User: This nanobody is a starting design against human actin-related protein 2/3 complex subunit 3. How does it sit?

Target: PAYHSSLMDPDTKLIGNMALLPIRSQFKGPAPRETKDTDIVDEAIYYFKANVFFKNYEIKNEADRTLIYITLYISECLKKLQKCNSKSQGEKEMYTLGITNFPIPGEPGFPLNAIYAKPANKQEDEVMRAYLQQLRQETGLRLCEKVFDPQNDKPSKWWTCFVKRQFMNKSLSGPGQ

Nanobody: EVQLVESGGGLVQPGRSLTLSCAASGFTFSDYFMGWYRQAPGKQRELVAAIGGDVTFYADSVKGRFTISRDNAKNSIYLQMNSLRPEDTALYYCARLNPPGDKFTPDYWGQGTQVTVSS

Folding the sequences together gives this model.
């Protein structure tokens, strides 16, 4: 079955039609600080292996749009991590990938423009771009803790077997990236 | 009610082949990962192979010798076991898997089918 975010509530702020959900993060950015043990990045990583198979994913609310973005980014992470020879190398690769200029909603190359709202103005554009970067940086960091087998320091087959899957038949990377 | 029924076990000589089948009912089969586990006497149950959509996973001890497949129209999975060895002797279980998290987690089991590899 497909899994959906449980983190939407009436007070959740939006950026476009995405939920601007709190995260536990060491990276600077516009996300509110989450003090609980579980945030949207944890949800996305936990659900990834089930959700990645769905070509059609029903959006229940704005938190699911945030979940979708992170799920697509995990696929980009795994493509890089499968080629790494150590967790340390993986962390370096994830740092580089996290600060890569991926398109945001409204820009050519963003894979799901039909279901995401573009920023209403330049201020919202800057906040959205910074939020998505913060999500990518945190996701990559946490994935390294999950993907690398502590016994041999190599990417675990429990994760690398999903490298060729495309959630919703979409990818954050486009031609020439 | 979820039911998983294994069949196809038996006594075979080393180097021969055997195909296990598992028929599933009581759930939307195509929505779930499915797996084969085995338990040898005195050992813990271990994952042998798993399948979901077009993704497969194999334990290192069987990679290259065993092949998992699934037929969604028949609500079934199969395990083709080639080049069988005495250490493959075990009770083999079909399982429905819940894939969230770090590893596949079984939530329903069949009763098992015995495979014995012996001269």
């Amino acid at each position: 079955p497909a899994y959906h975010s449980s983190l939407m509530d009436p007070d959740t702020k939006l950026i476009g039609n995405m939920a601007l959900l709190p995260i536990r993060s060491q990276f600077k950015g516009p996300a509110p600080r989450e003090t609980k043990d579980t945030d949207i990045v944890d949800e996305a990583i936990y659900y990834f292996k089930a959700n990645v198979f769905f070509k059609n994913y029903e959006i229940k609310n704005e938190a699911d749009r945030t979940l979708i973005y992170i799920t697509l980014y995990i696929s980009e992470c795994l493509k890089k991590l499968q080629k790494c020879n150590s967790k340390s190398q993986g962390e370096k690769e994830m740092y580089t990938l996290g600060i890569t200029n991926f398109p945001i909603p409204g820009e050519p190359g963003f894979p799901l423009n039909a279901i995401y709202a573009k920023p209403a103005n330049k201020q919202e554009d800057e906040v959205m771009r910074a939020y998505l970067q913060q999500l990518r940086q945190e996701t990559g960091l946490r994935l390294c803790e999950k993907v690398f087998d502590p016994q041999n320091d190599k990417p675990s087959k429990w994760w690398t077997c999903f490298v060729k899957r495309q959630f919703m038949n979409k990818s954050l990377s486009g031609p020439g990236q | 009610e979820v039911q998983l029924v294994e069949s196809g076990g038996g006594l075979v000589q080393p180097g021969r082949s055997l195909t296990l089948s598992c028929a599933a009912s009581g759930f939307t089969f195509s929505d779930y990962f499915m797996g084969w586990y085995r338990q040898a006497p005195g050992k813990q149950r271990e994952l042998v192979a798993a399948i979901g959509g077009d993704v497969t996973f194999y334990a290192d001890s069987v990679k290259g010798r065993f092949t998992i497949s699934r037929d969604n129209a028949k609500n079934s999975i199969y395990l083709q076991m080639n080049s069988l060895r005495p250490e493959d002797t075990a009770l083999y279980y079909c399982a429905r898997l819940n894939p969230p998290g770090d590893k596949f987690t079984p939530d329903y089991w069949g009763q098992g089918t015995q495979v014995t590899v012996s001269s």

Model: CDR2 lies against the target's helical F53, W158, C161 and F162, while CDR3 reaches its Y3, Y46, K49 and A50. All structures and binding effects here are computed, with nothing measured. Numbering is sequential along each chain, without an antibody scheme.

User: Binder K103 rests on target W158. What does K103P do?

Model: The modelled interface deteriorates. No reliable pose emerges; proline may restrict the loop's shape.

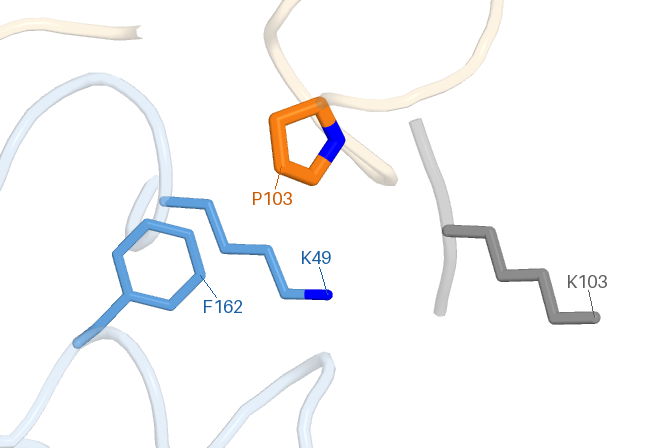
K103P near target K49 and F162, with the old side chain gray, the new orange and the target blue. In every panel, a dashed line is a polar contact in that particular model; a bond that most other predictions lack is treated as absent in the text.

User: And P100Y, where proline touches target Y3 and Y46?

Model: It probably deteriorates, and the placement is uncertain. Tyrosine may be too bulky here.

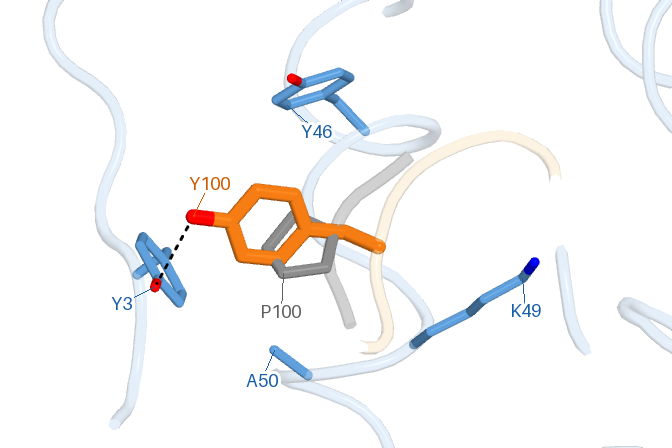
P100Y with target Y3, Y46, K49 and A50.

User: What about V55I+K103R? Valine contacts target F53, C161, F162 and R165, and lysine W158.

Model: The modelled interface deteriorates. Without a dependable pose, neither substitution can be singled out.

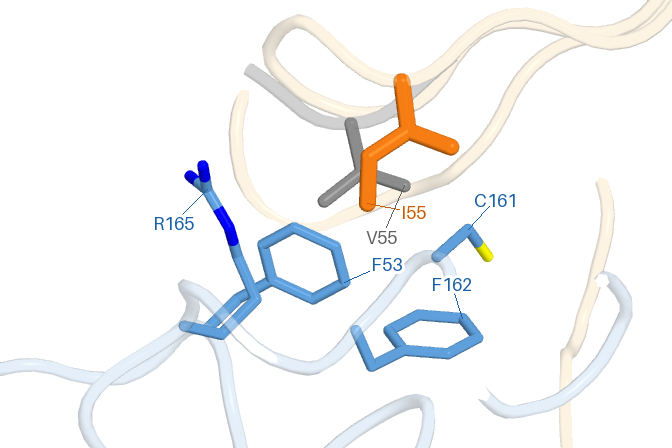
V55I with target F53, C161, F162 and R165.

User: G52A+F57Y? Glycine grazes target F53, and phenylalanine lies against K157 and W158.

Model: The prediction is about level. Alanine meets target F53 and tyrosine keeps both contacts, but a hydrogen bond and salt bridge to target K157 disappear, perhaps cancelling any gain.

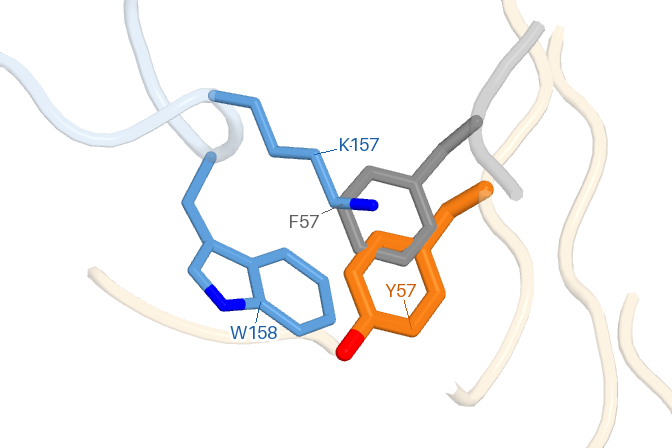
F57Y with target K157 and W158.

User: How does K103Y fare, replacing the lysine on target W158?

Model: The modelled interface holds about steady. Tyrosine also leans on W158, suggesting that the positive charge is dispensable.

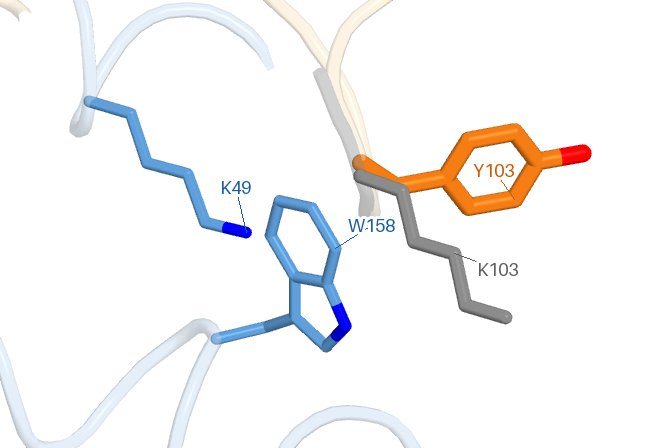
K103Y with target K49 and W158.

User: F57Y+P100E? The old residues touch target K157 and W158, and Y3 and Y46, respectively.

Model: This variant's modelled interface deteriorates, with no trustworthy pose. Since F57Y is tolerated alongside G52A, placing a charge among aromatic rings is the likelier problem.

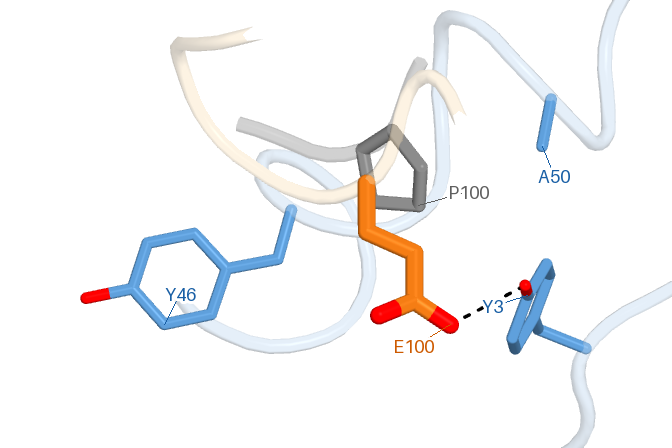
P100E with target Y3, Y46 and A50.

User: V55T+P100L? Valine sits on the target's patch around F162, proline on Y3 and Y46.

Model: The modelled interface improves, making this the running best. Threonine keeps only target C161, while leucine holds Y3 and Y46 and adds Y47. Binder P99 gains a backbone hydrogen bond to target A50. Leucine's longer nonpolar reach plausibly helps, though neither substitution is tested alone.

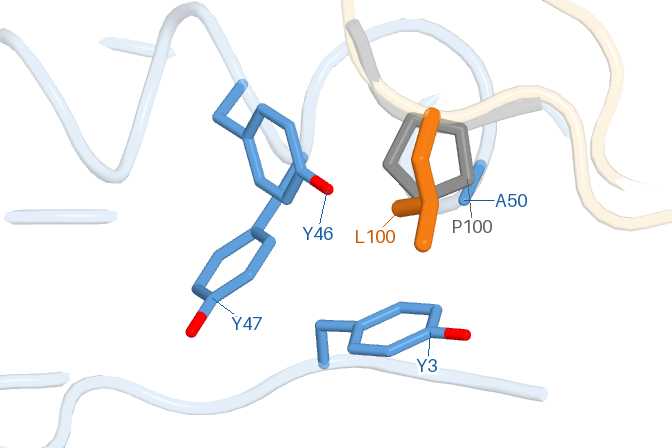
P100L with target Y3, Y46, Y47 and A50.

User: On that background, G52M+L97I+K103I? Glycine skims target F53, leucine has no stable contact, and lysine now just brushes W158.

Model: A slight improvement in the model carries all three into the running best. Methionine reaches target F53 and F162, possibly filling space beside their rings. Binder I97 has no steady partner and I103 grazes target K49; individual credit is unclear.

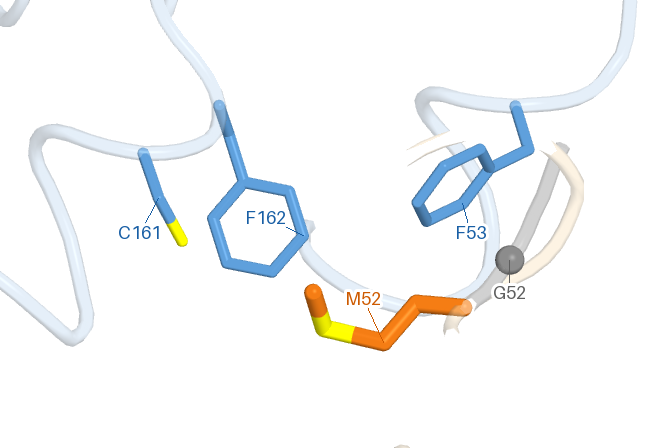
G52M with target F53, C161 and F162.

User: F57Y+L100G? Phenylalanine meets target K157 and W158; leucine meets Y3, Y46 and Y47.

Model: The modelled interface deteriorates sharply and has no reliable pose. Removing the side chain from that tyrosine cluster is a likely cause.

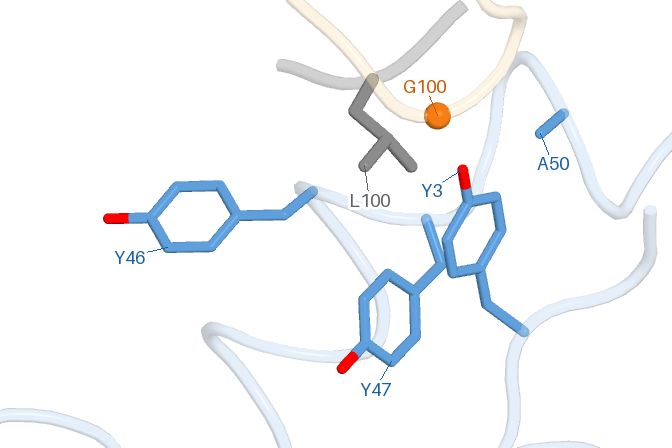
L100G with target Y3, Y46, Y47 and A50.

User: P99T+L100M+I103D? Proline rests on target A50, leucine on the tyrosines, and isoleucine grazes K49.

Model: It deteriorates in the model. Methionine retains the tyrosines, but threonine only skims target Y46, K49 and A50, and aspartate hardly reaches K49. Losing proline's rigidity may contribute.

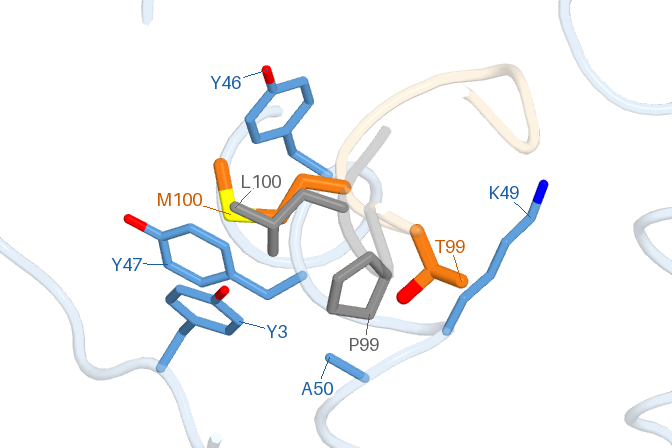
L100M+P99T with target Y3, Y46, Y47, K49 and A50.

User: P99W+L100Y+G101W? Beside those same proline and leucine contacts, glycine shares a backbone hydrogen bond with target Y46.

Model: The predicted deterioration is large. No pose is dependable, but three big rings could overcrowd the turn.

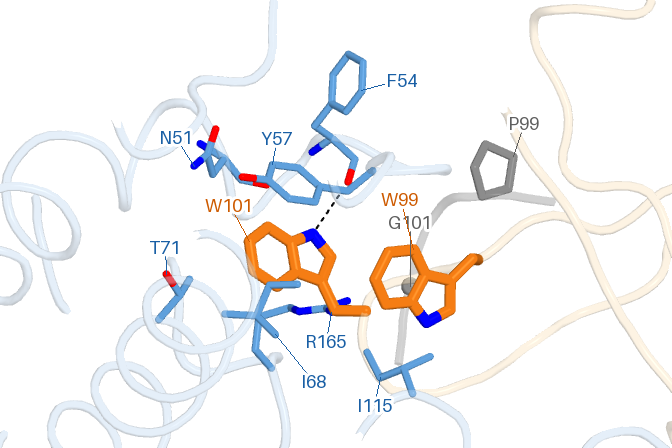
G101W+P99W with target N51, F54, Y57, I68, T71, I115 and R165.

User: D31F+F33V+D102E? Binder D31 touches target P1, and F33 target K49 and F53. Binder D102 forms a salt bridge with target K146 and hydrogen bonds to K49 and W159.

Model: The modelled interface deteriorates badly, leaving the placement uncertain. Lost aromatic packing or disturbed polar geometry could be responsible.

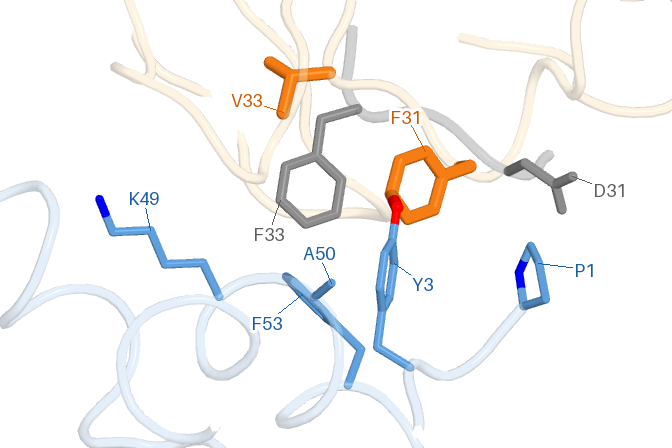
D31F+F33V with target P1, Y3, K49, A50 and F53.

User: F33Q+G53V+G101I? Phenylalanine contacts target K49 and F53, binder G53 brushes target F53, and binder G101 bonds to target Y46.

Model: The model shows a steep deterioration and no convincing pose. Branched residues may not fit where glycines bend the loops, and the ring at 33 is also gone.

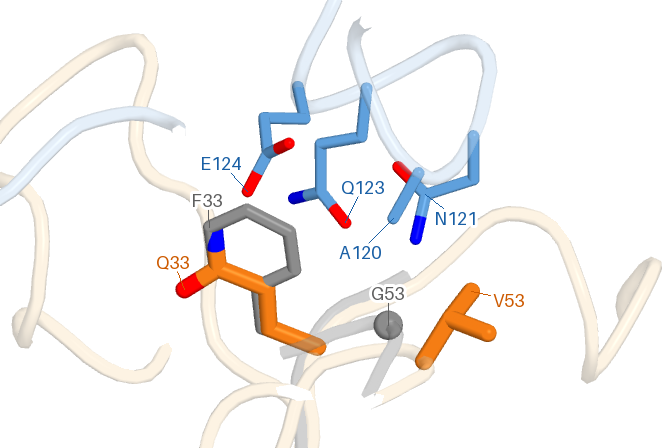
F33Q+G53V with target A120, N121, Q123 and E124.

User: What about F104N, where phenylalanine lies against target W158 and F162?

Model: The modelled interface improves, and this becomes the running best. Asparagine has no stable target contact, while binder I103 settles on target W158. Binder G101 loses its bond to target Y46, and M52 its contact with target F53. The loop may rearrange favorably, but the contacts do not explain the gain.

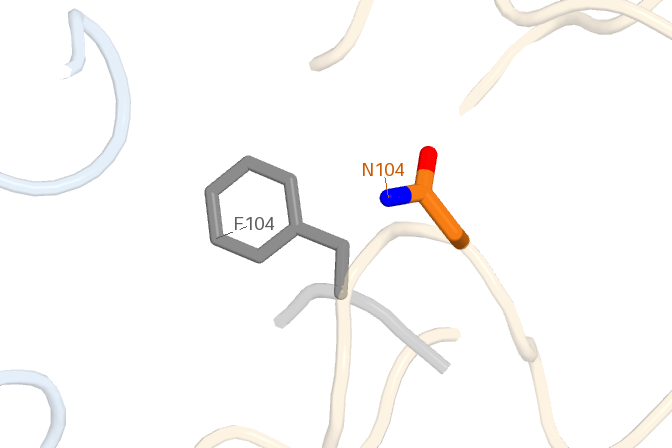
F104N, with no target residue near enough to draw.

User: From there, D31G+L100F+I103M? The old residues touch target P1, the tyrosine cluster and W158, respectively.

Model: The modelled interface deteriorates greatly. Phenylalanine keeps the tyrosines, but glycine and methionine lack steady contacts, and binder F57 leaves target W158. These losses may add up.

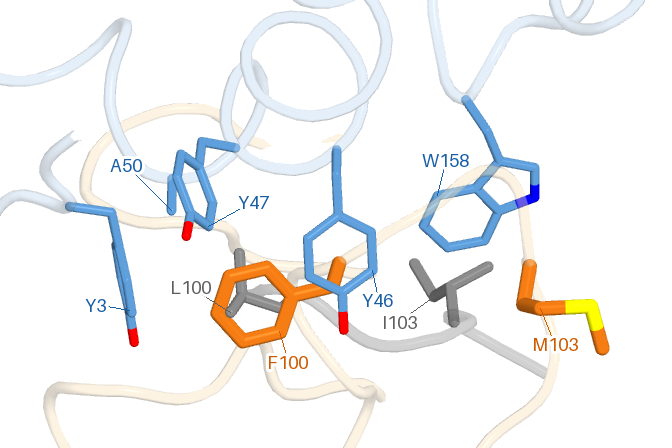
L100F+I103M with target Y3, Y46, Y47, A50 and W158.

User: F57Y+Y58K+L100Y? Binder F57 covers target K157 and W158, Y58 grazes that lysine, and L100 meets the tyrosines.

Model: A large deterioration is predicted, without a reliable pose. Crowding at 100 or repulsion between the lysines might contribute.

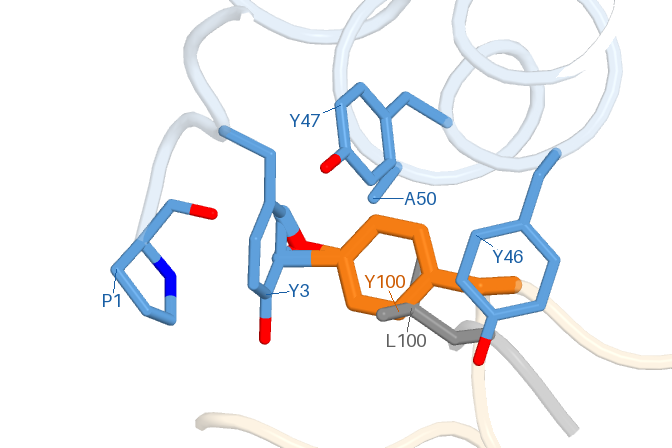
L100Y with target P1, Y3, Y46, Y47 and A50.

User: G53W+F57D? Glycine skims target F53, and phenylalanine rests on K157 and W158.

Model: The modelled interface deteriorates severely, and the pose is unresolved. Aspartate probably cannot replace a ring against W158, and tryptophan may crowd CDR2.

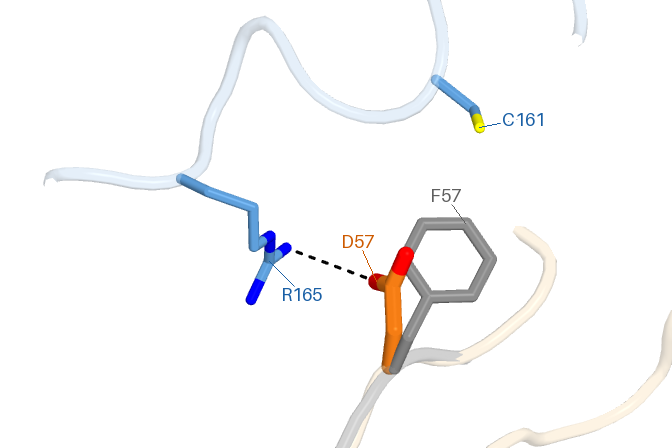
F57D with target C161 and R165.

User: L100G+I103D? Leucine contacts the target's tyrosines, isoleucine its W158.

Model: The modelled interface deteriorates. Glycine makes a backbone hydrogen bond to target Y3, and aspartate finds no steady partner, so lost nonpolar packing is a plausible reason.

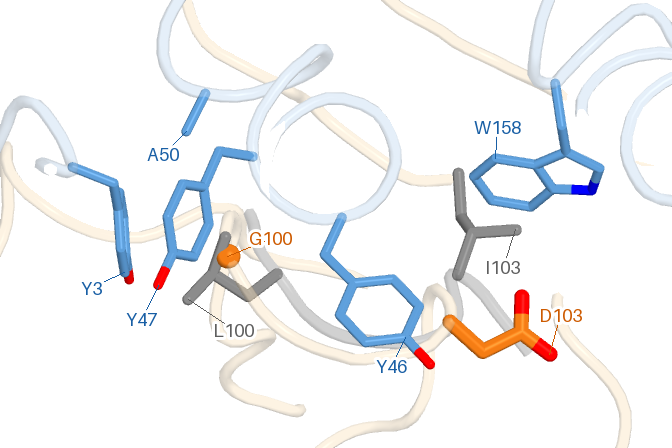
L100G+I103D with target Y3, Y46, Y47, A50 and W158.

User: Which design comes out best overall?

Model: The one carrying G52M+V55T+L97I+P100L+K103I+F104N. Its modelled interface improves greatly on the start, though confidence in that interface is moderate.

Final design: EVQLVESGGGLVQPGRSLTLSCAASGFTFSDYFMGWYRQAPGKQRELVAAIMGDTTFYADSVKGRFTISRDNAKNSIYLQMNSLRPEDTALYYCARINPLGDINTPDYWGQGTQVTVSS

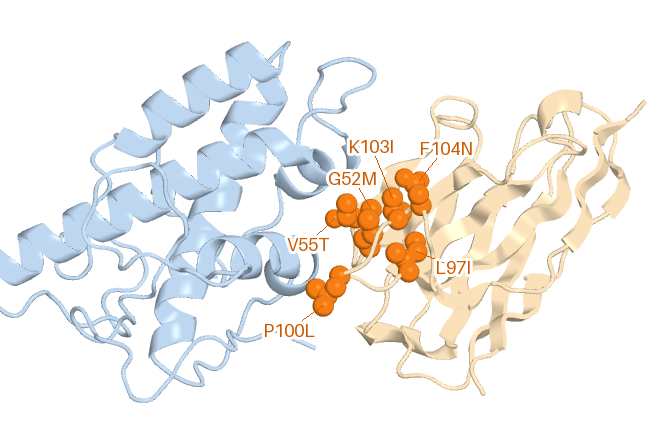
The final complex, with the target pale blue, the binder pale orange and the substituted side chains as orange spheres.

User: What does this target want from a binder?

Model: The predictions favor nonpolar cover for its aromatic patches. They favor leucine at binder 100 against target Y3, Y46 and Y47, with proline at 99 on target A50. Binder L47, F57 and I103 cover target W158, while binder F33, M52 and the small T55 cover target F53, C161 and F162. At the edges, binder D54 pairs with target R165, and binder D31 touches target P1. At 104, asparagine is preferred to phenylalanine.

They disfavor proline at 103 and probably tyrosine at 100. Glycine, glutamate or phenylalanine at 100, aspartate at 57 or 103, losing the ring at 33, and enlarging binder G53 or G101 also look unfavorable, although that evidence comes only from combined substitutions.